Client: The target is a two-component response regulator from Bacteroidota, possibly just one domain of it: MKKILLVDDEPNIIMALEYTLRKNNYNIFIARDGEEAILLSEKLQPDLIILDIMMPKVDGYEVLEYLRQHETLKYTTQTIIISAKQKETDVQKALSLGAKEYIKKPFSMKKLLNTVTDLLTPNQ

The starting nanobody, numbered sequentially, is: DVQLVESGGGLVHPGGSLRLSCAASGRTSGIRIEGWFRQAPGKDREFVAAIILSNGRPYYADSVQGRFTISRDNDKNSVYLQMNSLKPEDTAVYYCAAVELGKSSSPGYFKEYWGRGTQVTVSS

Here is the predicted structure of the unmutated complex.
């Protein structure tokens, strides 16, 4: 069962993501900020992180940099960014730090689920 | 510009206890997370425990949950790992680590600092 770490400080978004992803047989873990995301990544070694760039204390770019520098997770953990930031420079920065996809808020839950399935399905 | 020095390792019988210490010195103001990793011969380095400095919240690997306790003394810039009910499989070199995050002028900043390690041996 693939492990997904959800990183966002908005309860409604977390609730919707958790509900949808658990129904699709993913093992879901939740971090409310970037510091927690780093620690849970160490503990859980997730297959996928769904990450909000705008968080208190530690932003999502710091989490991306952590993953990029990590000896093992940089090869085994993929990242989807979800963000209200709309500027192309924000998108390109996240991709340059190793994010696989960038999804702008507000987003379609169907599009998110399709993206997750595409990234975590071995026969791609 | 951050130095970490571990102490407190040694030889102990199964079921015994040890207390590891890690003293941090240098430019520590950006350190947000401190923790412990371990590496047994022939194995990859693995996460043991960590603490978020701003709120003191601890995180533990499943293999040590309930047996190890991480804590911090802010006045001494030191983090501790109390290891109880030690087992032969806890035998490893234990490394202190610290994570610097979030420089105001450098979004996405991330840097790790590591100590040289201290040996813990649990043997009959």
């Amino acid at each position: 069962m693939k492990k997904i770490l959800l990183v966002d400080d908005e309860p409604n978004i977390i609730m919707a993501l958790e509900y949808t992803l658990r129904k699709n047989n993913y093992n879901i873990f939740i971090a409310r900020d970037g510091e927690e995301a780093i620690l849970l990544s160490e503990k859980l070694q997730p297959d996928l992180i769904i990450l909000d760039i705008m968080m208190p204390k530690v932003d999502g770019y710091e989490v991306l940099e952590y993953l990029r520098q990590h000896e093992t997770l940089k090869y085994t953990t993929q990242t989807i960014i979800i963000s209200a930031k709309q500027k192309e420079t924000d998108v390109q920065k996240a991709l340059s730090l190793g994010a696989k996809e960038y999804i702008k808020k507000p987003f379609s839950m169907k599009k998110l689920l399709n993206t997750v399935t595409d990234l975590l399905t071995p026969n791609q | 510009d951050v130095q970490l020095v571990e102490s407190g390792g040694g030889l102990v019988h199964p079921g015994g206890s040890l207390r590891l210490s890690c003293a941090a010195s240098g430019r520590t103001s950006g350190i947000r997370i401190e923790g412990w990793f371990r590496q047994a011969p022939g194995k990859d380095r693995e996460f043991v425990a960590a603490i978020i400095l701003s709120n003191g919240r601890p995180y533990y690997a499943d293999s040590v949950q309930g047996r190890f306790t991480i804590s911090r003394d802010n006045d001494k810039n030191s983090v501790y790992l109390q290891m109880n009910s030690l087992k032969p499989e806890d035998t490893a070199v234990y490394y202190c680590a610290a994570v610097e995050l979030g420089k105001s002028s450098s979004p996405g900043y991330f840097k790790e600092y590591w100590g040289r390690g201290t040996q813990v041996t649990v043997s009959s």

Consultant: All structures and effects on binding here are a model's predictions, not measurements.

Client: Good or bad for binding: Glu34 to Met in the binder's CDR1?

Consultant: Very bad, the model predicts, and it cannot place the binder reliably. Glu34 has no lasting target contact, so the contacts don't explain this.

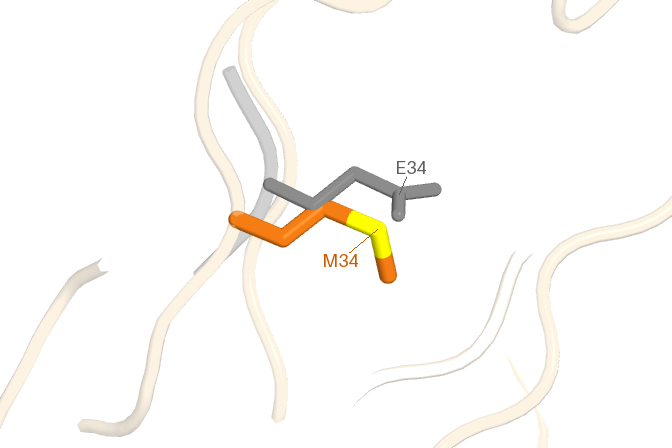
Glu34 to Met, with the old side chain gray and the new orange; target residues, blue in close-ups, are too distant to draw. Here and below, any dashes link polar atoms that lie close in one sampled model; the description keeps to bonds found in a majority of the models.

Client: What happens to binding with Gly102 to Lys, Gly108 to Pro and Phe110 to Met, all in CDR3?

Consultant: It likely rises sharply, and this design becomes the reference. Phe110 lies against target Glu65, Tyr66 and Gln69; the flexible Met keeps Tyr66 and reaches hydrophobic Ile38. Pro108 only grazes target Glu62, and Lys102 loses glycine's backbone hydrogen bond to it. Binder Ser54 and Glu112 gain hydrogen bonds to target Glu35 and Tyr66, respectively. No single substitution can be credited.

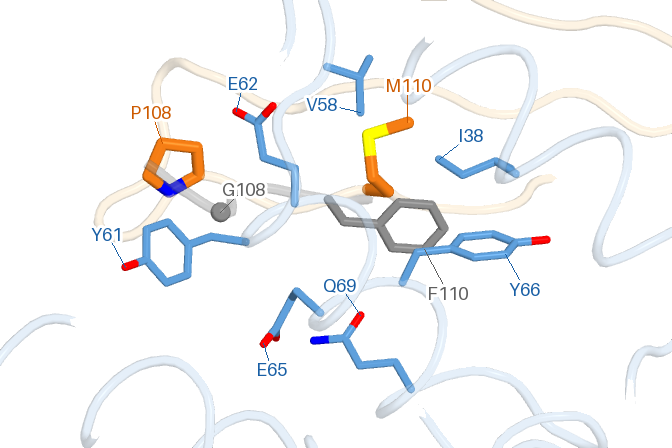
Phe110 to Met and Gly108 to Pro, with target Ile38, Glu62, Glu65, Tyr66 and Gln69.

Client: Do Arg32 to Tyr in CDR1, Ile52 to Leu in CDR2 and Met110 to Ile make a better binder?

Consultant: No, a much worse one is predicted, with no trustworthy placement. In the reference, Arg32 meets target Glu35, Ile52 covers Glu35, Glu36 and Leu39, and Met110 touches Ile38 and Tyr66. Three contact positions change together, so the cause is unclear.

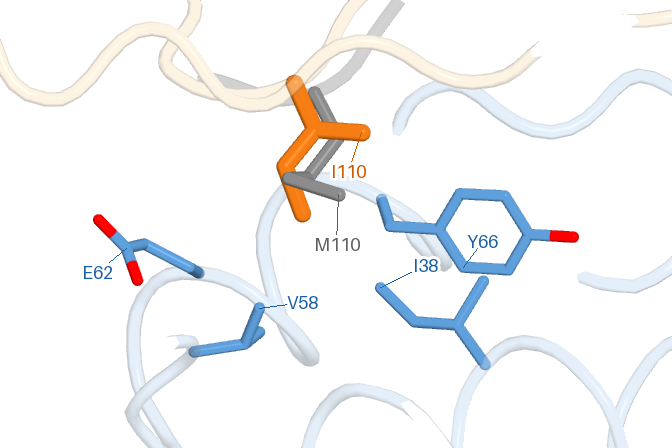
Met110 to Ile, with target Ile38, Val58, Glu62 and Tyr66.

Client: Give me a call on Ser54 to Asp in CDR2: keep, cut, or indifferent?

Consultant: Cut; predicted binding collapses, and no dependable complex emerges. Ser54 hydrogen-bonds to target Glu35, and Asp probably replaces that bond with repulsion between two acids.

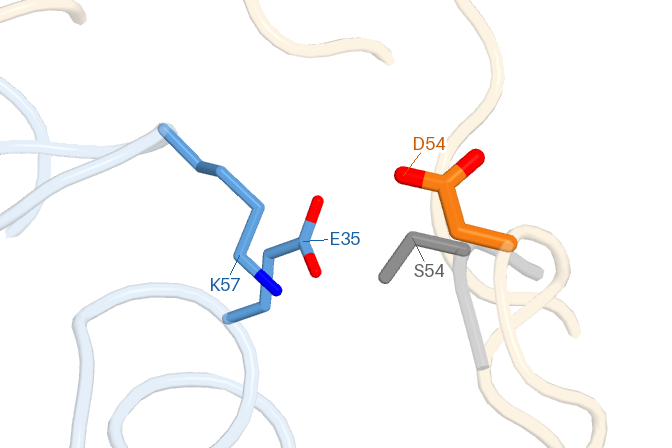
Ser54 to Asp, laid onto the earlier pose, with target Glu35 and Lys57.

Client: Does Val99 to Ile in CDR3 improve complementarity with the target?

Consultant: Yes, modelled binding improves, making this the reference. Val only brushes target Tyr66, whereas Ile, one carbon larger, reaches Ile38. That hydrophobic contact may outweigh the loss of binder Glu112's hydrogen bond to Tyr66. Binder Lys103 also gains contact with target Glu62.

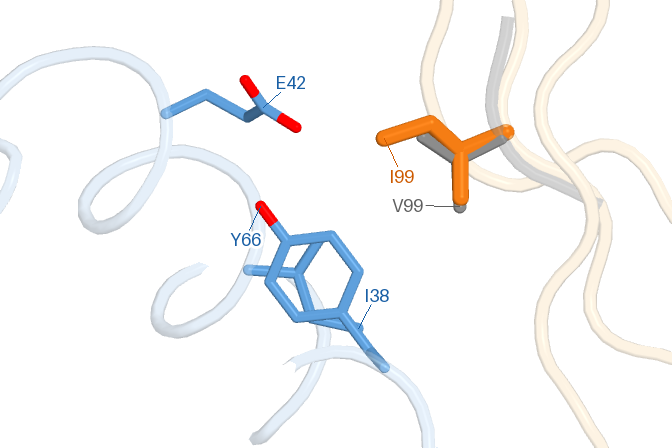
Val99 to Ile, with target Ile38, Glu42 and Tyr66.

Client: Good or bad for binding: Ser106 to Gly in CDR3?

Consultant: Neither, by prediction, so the reference stands. Neither residue holds a target contact. Binder Pro108 newly touches target Tyr61 and Lys93, without evident benefit.

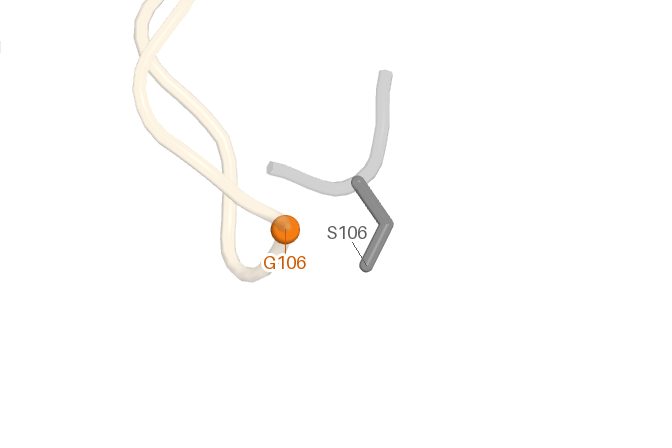
Ser106 to Gly, with the old binder laid onto the new pose and no target residue near enough to draw.

Client: What happens to binding in the Lys103 to Thr variant, in CDR3?

Consultant: It likely goes down. Both residues touch target Glu62, but only Lys hydrogen-bonds to the backbone of target Lys57. Thr is probably too short, and it removes a positive charge near an acid.

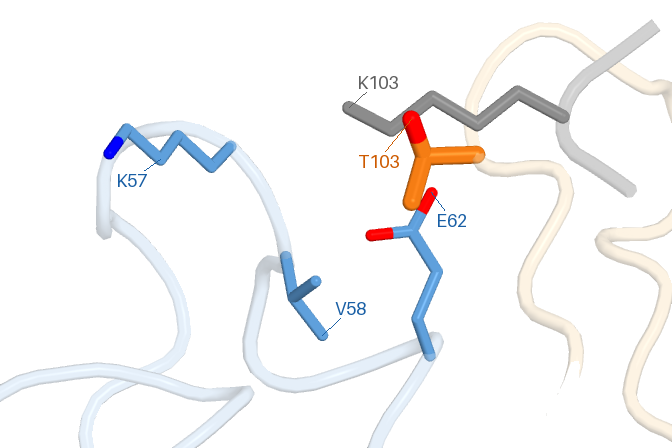
Lys103 to Thr, with target Lys57, Val58 and Glu62.

Client: Does Ser54 to Tyr make a better binder?

Consultant: No, it is expected to be far worse, and its placement is uncertain. Ser54 hydrogen-bonds to target Glu35 and Lys57 in the reference. Tyr also offers a hydroxyl, but on a bulky ring. Taken with Asp, this suggests the site needs something both small and uncharged.

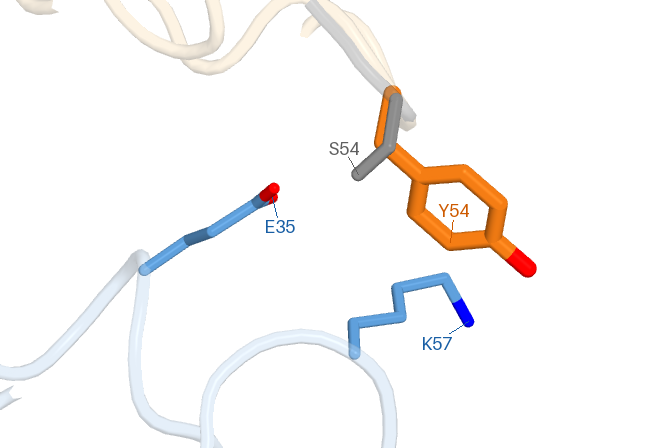
Ser54 to Tyr, with target Glu35 and Lys57.

Client: Your call on Ile33 to Ala in CDR1, Ala50 to Leu in CDR2 and Met110 to Thr?

Consultant: Cut; computed binding worsens greatly, and the binder shifts position. Ala33 keeps target Leu39 but loses Ile38, Leu50 moves from Leu39 to Lys43, and Thr110 abandons Tyr66 to hydrogen-bond with Glu42. The binder's framework Phe37 and Phe47 both leave Glu42. Together, the substitutions seem to spoil the fit around the target's hydrophobic patch.

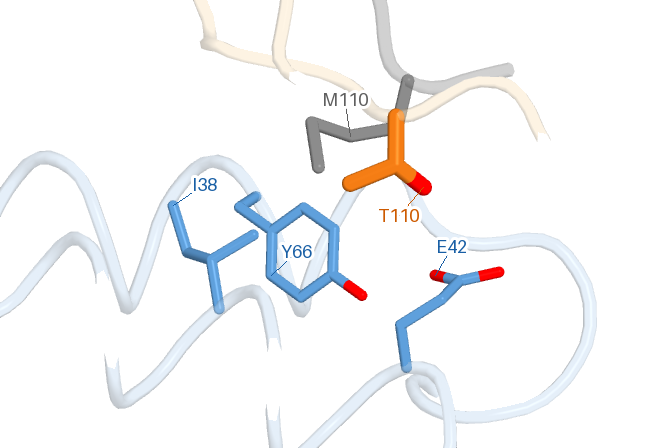
Met110 to Thr, with the old binder laid onto the new pose, beside target Ile38, Glu42 and Tyr66.

Client: Does Ile51 to Val in CDR2 improve complementarity?

Consultant: No, predicted binding is essentially unchanged, and Ile stays. Either residue only skims target Leu39, so losing one carbon probably matters little.

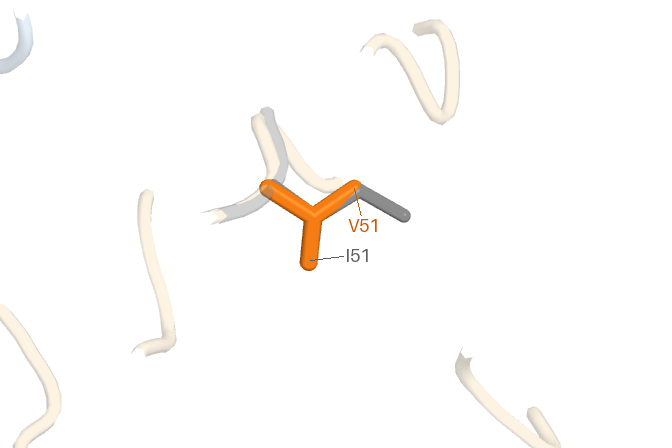
Ile51 to Val, with no target residue near enough to draw.

Client: Good or bad: Arg32 to Lys, Glu34 to Met and Ser106 to Gly?

Consultant: Very bad, according to the model. Arg32's salt bridge to target Glu35 dwindles to a faint contact with Lys, and binder Arg57 ends up near the target's own positively charged Arg32. Binder positions 34 and 106 still hold no contact. Met34 fared badly alone, so Lys32 cannot be singled out.

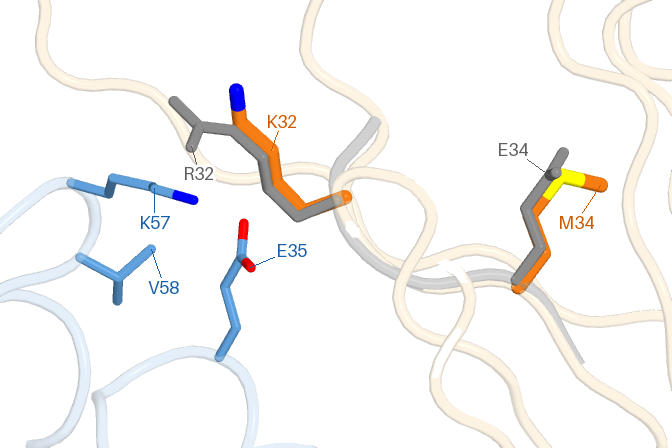
Arg32 to Lys and Glu34 to Met, with target Glu35, Lys57 and Val58.

Client: What happens with Ile52 to Leu, Ile99 to Val and, in CDR3, Tyr109 to Trp?

Consultant: Binding likely falls steeply. Leu52 keeps the same target partners, while Val99 gives up Ile38. Tyr109 hardly reaches target Glu65, but Trp spreads over Tyr61, Glu62 and Glu65. Meanwhile, binder Lys103 loses Glu62 and its bond to the Lys57 backbone. Trp's broader contact does not rescue this combination.

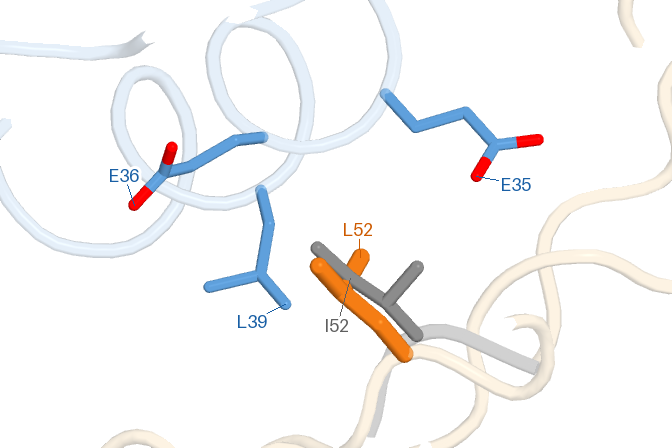
Ile52 to Leu, with target Glu35, Glu36 and Leu39.

Client: Does Glu112 to Lys in CDR3 make a better binder?

Consultant: Yes, it is predicted to, and it becomes the reference. Glu112 sits near target Glu42, negative against negative. Lys forms salt bridges with both Glu42 and Glu71, so turning repulsion into attraction is the probable explanation. Binder Ile99 also gains contact with target Tyr66.

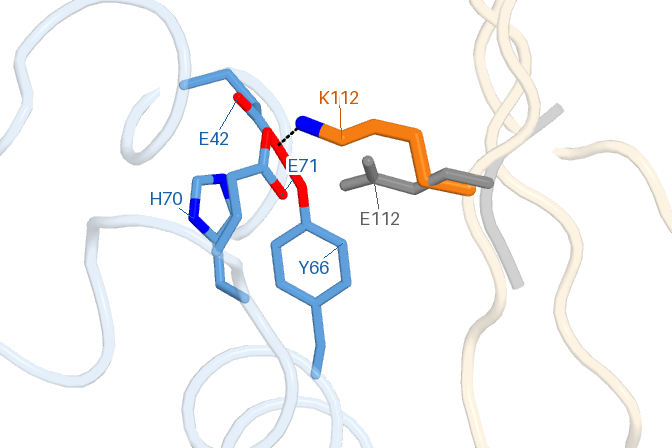
Glu112 to Lys, with target Glu42, Tyr66, His70 and Glu71.

Client: Tyr59 to Met in CDR2: keep, cut, or indifferent?

Consultant: Cut; modelled binding worsens. Tyr rests against target Glu36, Leu39 and Leu40 and hydrogen-bonds to Glu36. Met keeps the leucines and adds Lys43, but loses Glu36. The site seems to want a polar tip as well as hydrophobic bulk.

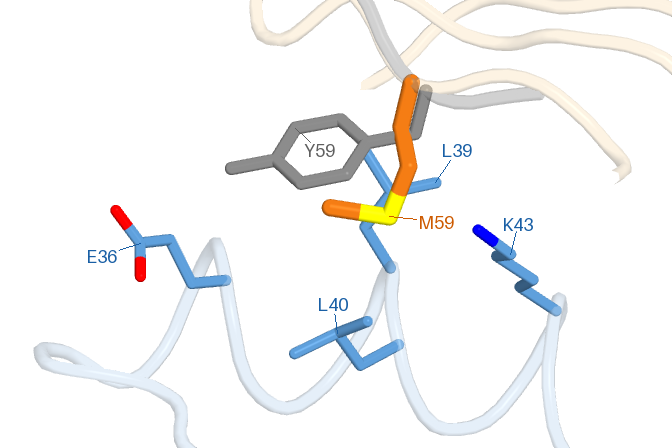
Tyr59 to Met, with target Glu36, Leu39, Leu40 and Lys43.

Client: Does Ile52 to Leu on its own improve complementarity?

Consultant: No, computed binding is about the same, so Ile stays. Both isomers cover target Glu35, Glu36 and Leu39. The earlier losses involving Leu52 therefore probably owe more to the accompanying substitutions.

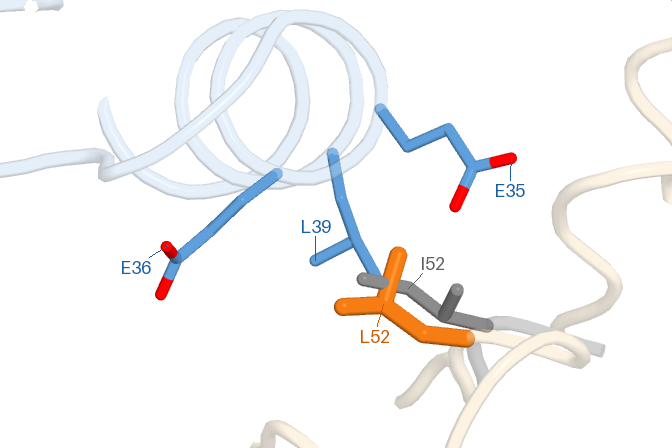
Ile52 to Leu, with target Glu35, Glu36 and Leu39.

Client: Good or bad for binding: Leu101 to Gln in CDR3?

Consultant: Good, the model predicts, and this is the new reference. Leu simply leans against target Glu62. Gln hydrogen-bonds to Glu62 and to the backbone of target Lys57, so an amide appears to suit this polar spot better than a hydrocarbon.

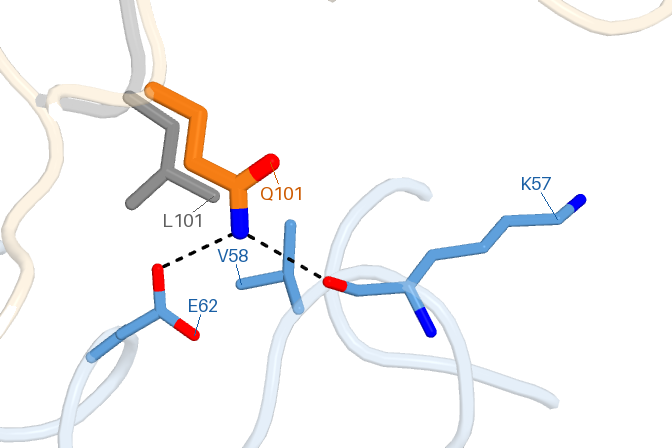
Leu101 to Gln, with target Lys57, Val58 and Glu62.

Client: What happens to binding in the Ile33 to Arg variant?

Consultant: It likely plummets, and the model finds no convincing arrangement. Ile33 nestles against target Glu35, Ile38 and Leu39. Despite the nearby acid, a long, charged side chain probably fits poorly against those two hydrophobic residues.

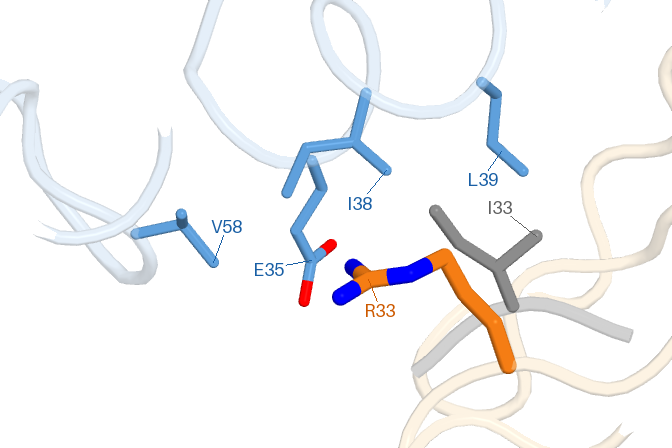
Ile33 to Arg, with target Glu35, Ile38, Leu39 and Val58.

Client: Which design comes out best overall?

Consultant: The one carrying Val99 to Ile, Leu101 to Gln, Gly102 to Lys, Gly108 to Pro, Phe110 to Met and Glu112 to Lys, all in CDR3. Its interface is confidently modelled, and it is predicted to bind far better than the start: DVQLVESGGGLVHPGGSLRLSCAASGRTSGIRIEGWFRQAPGKDREFVAAIILSNGRPYYADSVQGRFTISRDNDKNSVYLQMNSLKPEDTAVYYCAAIEQKKSSSPPYMKKYWGRGTQVTVSS

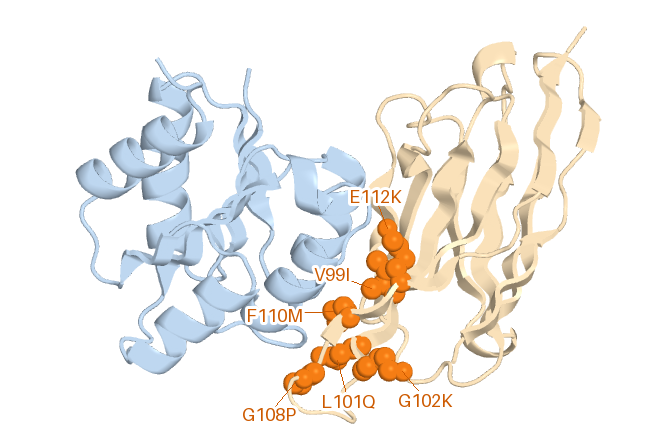
The final complex, with the target pale blue, the binder pale orange and the side chains that differ from the start as orange spheres.

Client: So what does this target want from a binder?

Consultant: The predictions favor hydrophobic side chains over the target's Ile38, Leu39 and Tyr66, supplied by binder Ile33, Phe47, Ala50, Ile or Leu at 52, Ile99 and Met110. Around that patch lie target acids, best met by positive charges or hydrogen-bond donors. Binder Arg32 and the small Ser54 serve Glu35, Arg57 and Tyr59 serve Glu36, Gln101 serves Glu62, and Lys112 serves Glu42 and Glu71.

The predictions argue against acids facing acids, bulk at binder position 54, Arg at 33, and giving up the hydrogen bonds of Tyr59 or Lys103. The binder tolerates the small changes tried at 51 and 106, but a lack of contact does not make a position safe to change: Glu34 is best kept.